# A minibinder for a plant UDP-glycosyltransferase

A phenylalanine on a target helix lies at the heart of this site, where two helices of the starting binder meet it. The target is a UDP-glycosyltransferase from Pentapetalae, possibly a single domain of it, and the binder has 63 residues.

Target sequence: MGSLSRDRKPHFVCIPYPAQGHINPMMQLAKILHSRNFHITFVHTEFNRNRLLRSAGPNALDGLPSFRFEAIPDGLPPTDADATQDTPSLCRSTELHCLRPFVDLLRRLNRSGVPPVRCIVSDVAMFFTLDAAEELGVPEVMLWTASTCGLQGYALYDRLIQLGLVPFKGFVCVGGLWVWASNLGLTSPPLTC

Starting binder: SFFDRFGEFAPAAKTLKEIRQFPKLAKEYIDAYVDARDNGGRDPDEVMKEYHERFKKWKKSIQ

Modelled complex:
């Protein structure tokens, strides 16, 4: 029951491919993890953050205790805030431009007094996150979350249990990344620790 | 669609080396597709077909 140091809750950083078909399942998983006593940072793009603030109000991303929102730029040129972002261009832009902002965010989180980042949960379309996980020396799970299944969050959580990532036991996969894809082709490297 | 290669082939990677190989091929595909569509030198559908075959060969090579 007592509060341990800043390590008390395992801290998962969740970063979806920034389109609703990928955002929604990642959000479902993040909410389940949070309900199971994880500290969550959910990472939007600045484009999507600004869209959410405009449509749902300035408090839309206030979060909850141990559930926080952050944003990084997607690297695309400024455009109409209501425009649909072109998928191939967005995918290329995140690969070209998001590594530095994302690593800077992760390091800032580790200096901020919240629990240190223990795992990155990303999307297979967000390739720069592999380099970020390697730089920080933390495991990563990459999900393919374009499915519209309403129970996908619990299915993803069950897969994390099967991989031994939940309950979190403090493993680190430097040089050996954890990758997990949620559609029937689930993939993870062996735990080397 | 554009993402078919990602969901179809990424889960085949089992080792760290293979997990790193998929993004390299995916980046080539993304660049080739965007260039074909925006610069008009190639038909984007032909780029998708070419890379579908390259992803299939990659998947076979790691099994």
């Amino acid at each position: 029951m007592g509060s341990l140091s800043r390590d008390r809750k395992p801290h998962f950083v969740c970063i979806p491919y920034p389109a609703q078909g990928h955002i929604n399942p990642m959000m479902q998983l993040a909410k389940i993890l949070h309900s199971r006593n994880f500290h969550i940072t959910f990472v939007h793009t600045e484009f999507n953050r600004n869209r959410l603030l405009r449509s749902a109000g300035p408090n839309a991303l206030d979060g909850l205790p141990s559930f926080r929102f952050e944003a990084i730029p997607d690297g695309l040129p400024p455009t109409d805030a209501d425009a649909t972002q072109d998928t191939p261009s967005l995918c290329r832009s995140t690969e070209l431009h998001c590594l530095r902002p994302f690593v800077d965010l992760l390091r800032r989180l580790n200096r901020s007094g919240v629990p240190p980042v223990r795992c990155i949960v990303s999307d297979v379309a967000m390739f720069f996150t592999l380099d970020a996980a390697e730089e920080l020396g933390v495991p990563e799970v990459m999900l393919w979350t374009a499915s519209t299944c309403g129970l996908q969050g619990y299915a993803l959580y069950d897969r994390l249990i099967q991989l031994g990532l939940v309950p979190f036991k403090g493993f680190v996969c430097v040089g050996g990344l954890w990758v997990w894809a949620s559609n029937l082709g689930l993939t993870s490297p062996p735990l080397t620790c | 669609s554009f993402f078919d290669r990602f969901g179809e082939f990424a889960p085949a990677a089992k080792t760290l080396k293979e997990i790193r190989q998929f993004p390299k091929l995916a980046k080539e595909y993304i660049d080739a597709y965007v260039d074909a569509r925006d610069n008009g030198g190639r038909d984007p559908d032909e780029v998708m077909k070419e890379y579908h075959e390259r992803f299939k060969k990659w998947k076979k090579s790691i099994q």

That phenylalanine is target F127. Around it the target offers hydrophobic surface, including C91, V124, A125 and W144, and charges at D86, R92, E95, D131 and E134.

All structures here are modelled, and all effects on binding are computed from them rather than measured. Mutations are in the binder, and each variant is compared with the working design, the best so far.

## The hydrophobic patch and its edges

Is it correct to expect F6W to outperform the starting design?

Prediction: Correct, it does better, and it becomes the working design. In helix 1, F6 touches target C91, V124, A125, F127 and W144, while tryptophan keeps only A125, F127 and W144. Its broader ring may fit these neighbours more snugly.

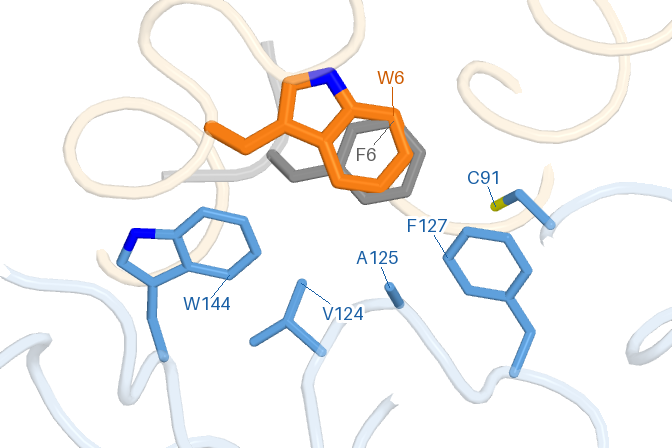
F6W, with the old side chain gray, the new one orange, and target C91, V124, A125, F127 and W144 blue. These views use one predicted model apiece and draw its polar contacts as dashes; the description keeps to bonds found in a majority of the models.

Is A10S predicted to be a stronger binder?

Prediction: No, a far weaker one. A10 in helix 1 rests against target V124, and with serine the binder cannot be placed reliably. A hydroxyl probably suits this nonpolar contact poorly.

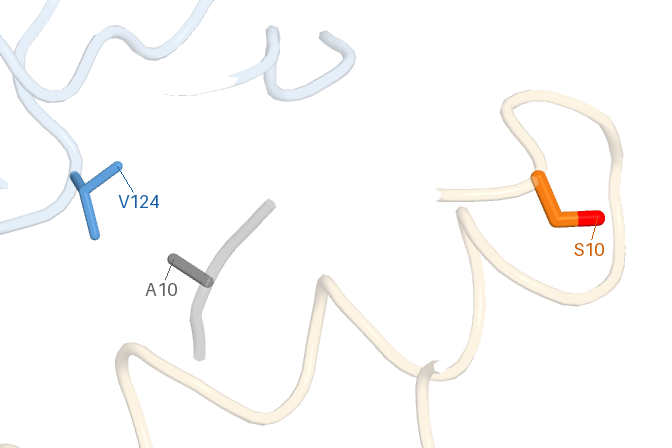
A10S laid onto the earlier pose, beside target V124.

Does R37N weaken predicted binding?

Prediction: Yes, greatly. R37 in helix 2 forms a salt bridge with target D86 and a hydrogen bond to target S89. The variant has no dependable bound arrangement, perhaps because asparagine is too short to reach either partner.

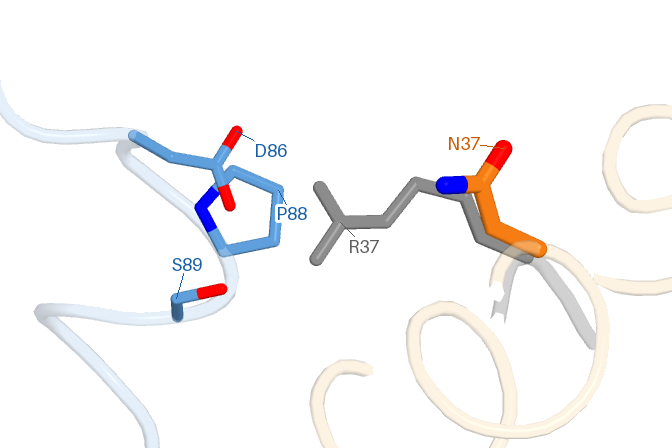
R37N laid onto the earlier pose, near target D86, P88 and S89.

Should F22S be expected to outperform the working design?

Prediction: No, it falls far behind. In the working design, F22 of helix 2 lies against target V124, and with serine the binder's position is uncertain. Losing the ring likely uncovers hydrophobic surface and may also loosen the binder's own fold.

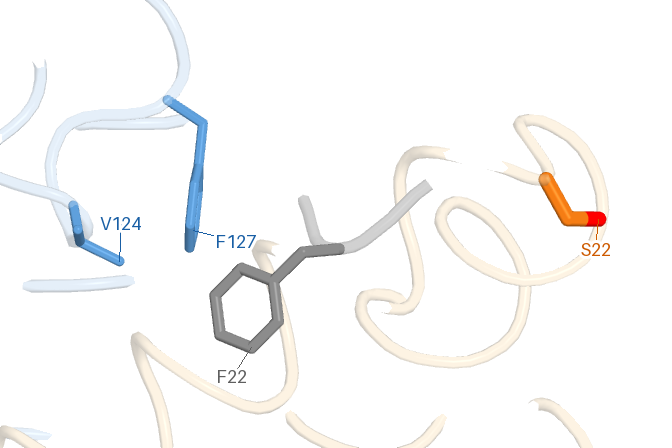
F22S laid onto the earlier pose, with target V124 and F127.

Is R37Q/G41L a stronger binder in the model?

Prediction: No, it is much weaker. The binder shifts, Q37 holds neither target D86 nor S89, and binder A10 leaves target V124. Loop position 41 makes no lasting contact as glycine or leucine. Replacing a loop glycine can strain a backbone, but the two mutations are not separated here.

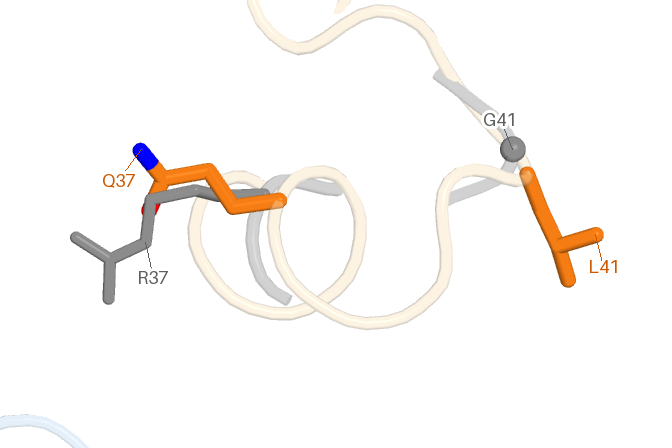
R37Q/G41L, with the old binder laid onto the new pose.

## The N-terminal loop and neighbouring helices

Does F2M/K27A weaken computed binding?

Prediction: Yes, by a wide margin. Loop residue F2 covers target T87, P88 and C91, whereas methionine finds no stable partner. A27 in helix 2 still touches target E95 and F127 but cannot form lysine's salt bridge to E95. Either loss may outweigh a new contact between binder P23 and target L130.

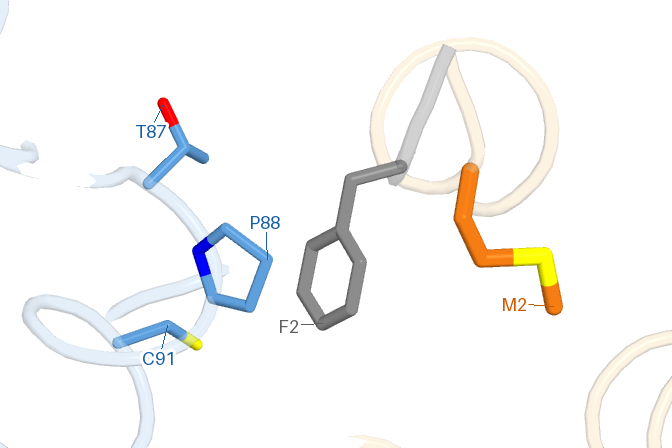
F2M beside target T87, P88 and C91.

Is it correct to expect F2Y/R20A/D31G/R37H to beat the working design?

Prediction: Incorrect, it does far worse. No convincing complex emerges. The mutations add a hydroxyl to the ring at position 2 and remove the side chains bridging to target D131 and E134 (R20), R92 (D31) and D86 (R37). Losing so much charge pairing is a plausible cause.

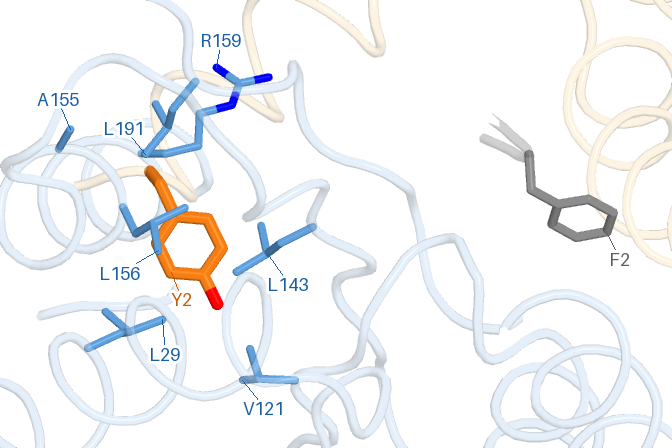
F2Y laid onto the earlier pose, with target residues including L29, V121 and L143.

Is W6F/K27R predicted to bind more strongly?

Prediction: No, it is weaker. F6 regains target C91, while R27 bridges to target E95 and D131 but leaves target F127. The result agrees with the earlier preference for tryptophan, so arginine's own effect is unclear.

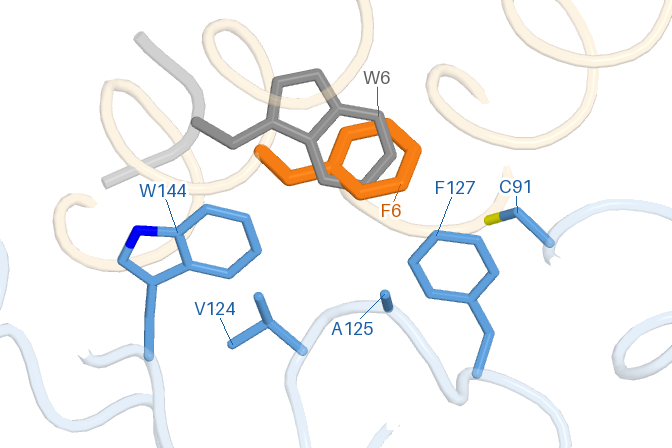
W6F among target C91, V124, A125, F127 and W144.

Does F2E/F3M/L16T/Y33F weaken modelled binding?

Prediction: Yes, sharply. The variant cannot be positioned with confidence. Beforehand, F3 nestles among target Y17, T87, C91, A125 and W144, F2 and Y33 both touch target P88, and L16 has no regular partner. Replacing both loop aromatics, one with a charge, may be the main cost, though no mutation is isolated.

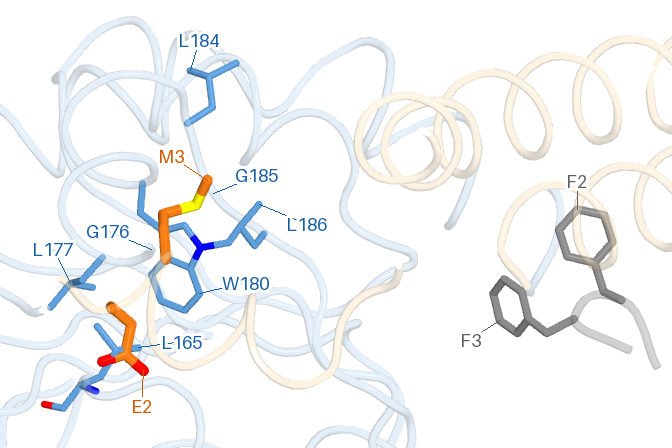
F3M and F2E laid onto the earlier pose, with target residues including L177, W180 and L184.

## Along helix 2

Should I19M/P23Q be expected to outperform the working design?

Prediction: Yes, it does better, and both mutations carry forward. Position 19 moves from target L130 to M142, and Q23 keeps proline's contact with target F127. As the pose shifts, binder L16 takes up target L130 and binder F3 reaches target H22. Binder W6 leaves target W144, and R20 loses its hydrogen bond to the target L130 backbone. Methionine's reach may help, as may removing a proline from a helix.

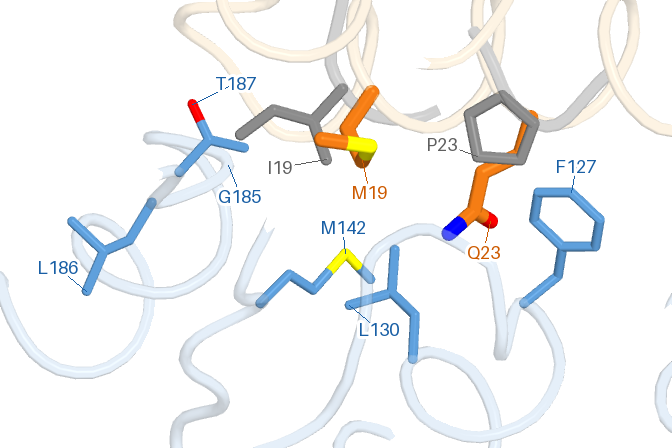
I19M/P23Q with target residues including F127, L130 and M142.

Is K27Y/V34A computed to be a stronger binder?

Prediction: No, a weaker one. Y27 lies across target R92, E95, L96 and F127 but gives up the salt bridge to E95. A34 only grazes target P88 and R92, which valine packs against. The added aromatic surface apparently fails to offset these losses.

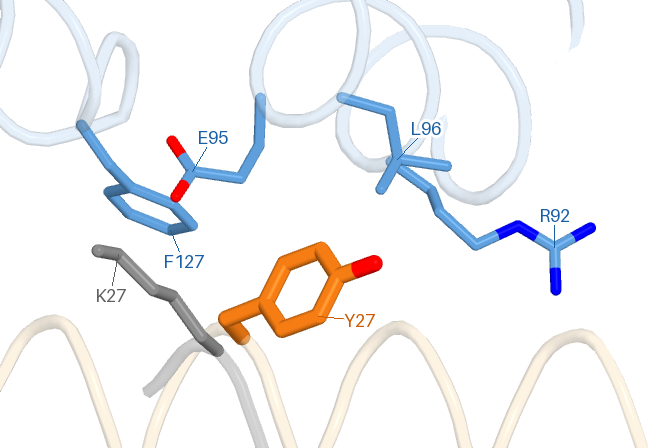
K27Y beside target R92, E95, L96 and F127.

Does K27A/V34W weaken predicted binding?

Prediction: Yes, it does. The bridge to target E95 disappears, and binder D31 now sits near that like charge, suggesting repulsion. Bulky W34 trades target P88 for S89 while keeping R92. Binder A13 gains a backbone hydrogen bond to target W180, but F3 and A10 lose target H22 and V124, respectively.

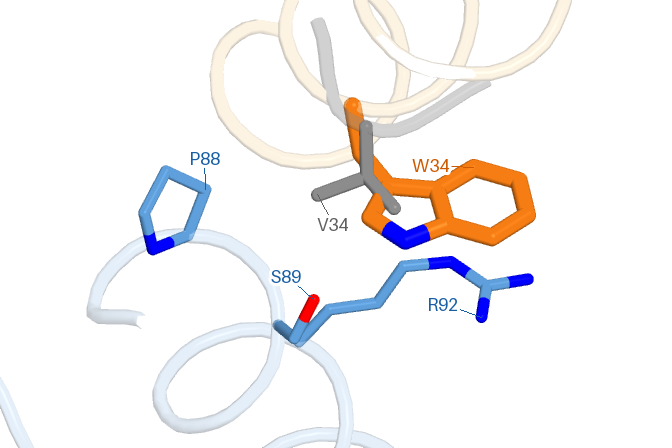
V34W beside target P88, S89 and R92.

Is it correct to expect K24A/D31S/R37Q/K49A to outperform the working design?

Prediction: Incorrect, the two are on par, and the working design stays. S31 loses the salt bridge to target R92, but binder D35 forms one instead. Q37 replaces arginine's contacts with a hydrogen bond to target D86, and positions 24 and 49 remain off the interface. Binder W6 gains target V124 and W144 as F3 loses target H22. Gains and losses seem to balance.

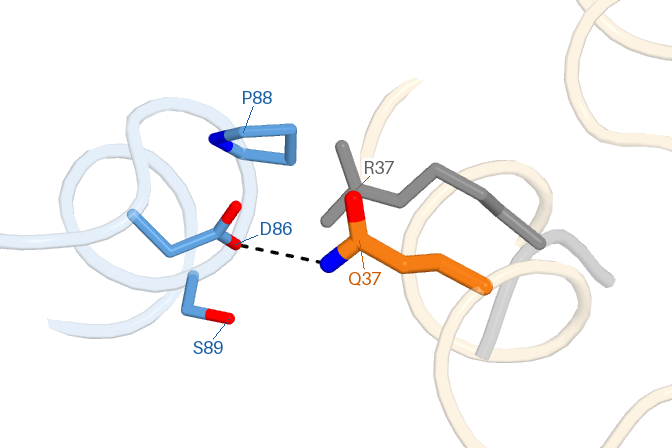
R37Q near target D86, P88 and S89.

## The acidic rim and the faces of both helices

Is F2V/E8V/R20Y/A26W predicted to be a stronger binder?

Prediction: No, it is far weaker. Y20 keeps target L130 but loses the bridges to D131 and E134. V2 retains only target T87, and position 8 still just brushes target W144. W26 stays on target F127 while binder W6 and I30 lose it, which suggests crowding. New contacts from L16 and M19 to target W178 and V124 do not make up the difference.

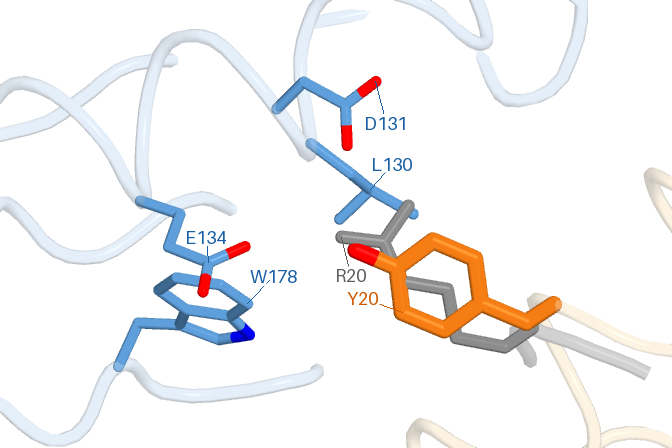
R20Y with target L130, D131, E134 and W178.

Does R20L/F22I/D31E/Y33R weaken binding in the model?

Prediction: Yes, severely. L20 cannot pair with target D131 and E134, I22 loses target V124, and R33 scarcely reaches target P88. E31 preserves the bridge to target R92. Elsewhere, binder W6 and Q23 gain contacts while A10 and L16 lose theirs. Lost charge pairing and aromatic packing probably both contribute.

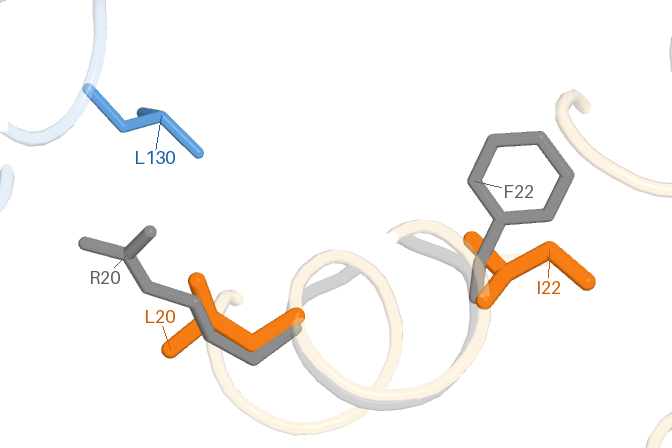
R20L and F22I near target L130, with the old binder laid onto the new pose.

Should A13F be expected to beat the working design?

Prediction: No, it underperforms. Loop residue A13 lightly touches target N183, and phenylalanine finds no lasting contact. Binder W6 regains target W144 while F3 loses target H22. These contacts do not clearly explain the decline.

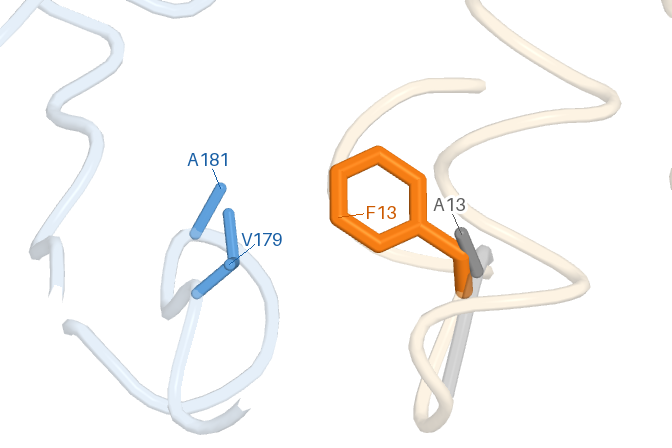
A13F near target V179 and A181.

Is P11I/I30T/R37Q/K60A predicted to be a stronger binder?

Prediction: Yes, stronger, and it becomes the working design. I11 in helix 1 reaches target W178, where proline has no consistent contact. T30 keeps target C91 and R92 but leaves F127, Q37 hydrogen-bonds to target D86, and position 60 in helix 3 stays off the interface. Again W6 regains target W144 and F3 loses target H22. New hydrophobic packing and a more regular helix could explain the gain, but no single mutation can be credited.

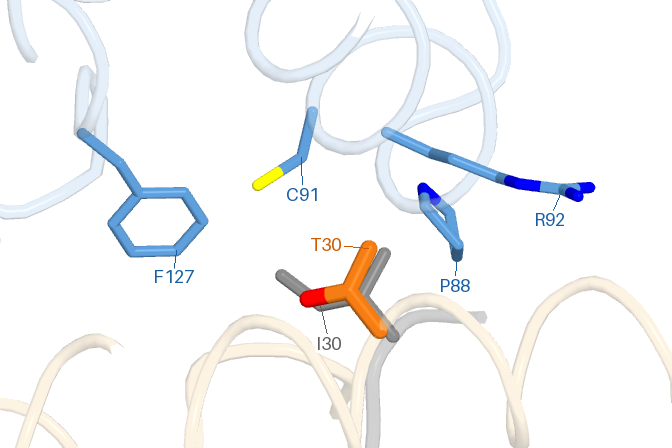
I30T with target P88, C91, R92 and F127.

## What this target wants

The best design overall carries F6W/P11I/I19M/P23Q/I30T/R37Q/K60A. It is predicted to bind far better than the start, and its interface is modelled with confidence.

Final binder: SFFDRWGEFAIAAKTLKEMRQFQKLAKEYTDAYVDAQDNGGRDPDEVMKEYHERFKKWKASIQ

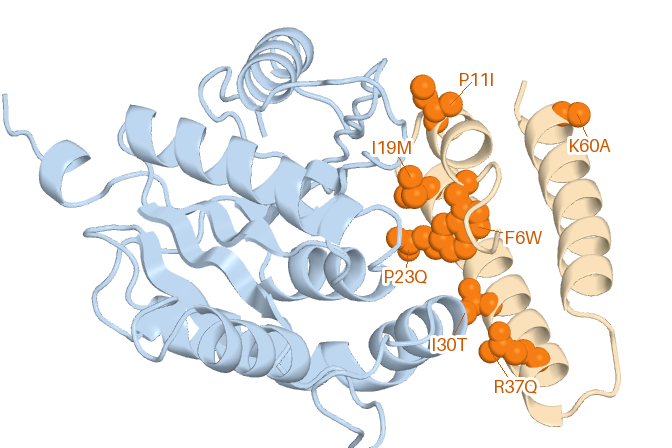
The final complex, with the target pale blue, the binder pale orange and side chains that differ from the start as orange spheres.

The predictions favor aromatic cover for the hydrophobic patch: binder F2 and F3 around target T87 and C91, W6 against target A125, F127 and W144, and F22 with the small A10 on target V124. Single mutations support the choices at 6, 10 and 22. The case for F2 and F3, for nonpolar I11 and M19 on target W178 and M142, and for Q23 and a small A26 against target F127 rests on combined changes.

Around that patch, the predictions favor complementary partners: R20 for target D131 and E134, K27 near target E95, an acid at 31 or 35 for target R92, and Y33 and V34 over target P88. Position 37 appears to need a polar side chain long enough to reach target D86, either arginine or, in some backgrounds, glutamine.

They disfavor serine at 10 or 22, asparagine at 37 and phenylalanine at 13. Every variant that replaces F2, R20 or K27 is also predicted to bind worse, though always with other mutations present.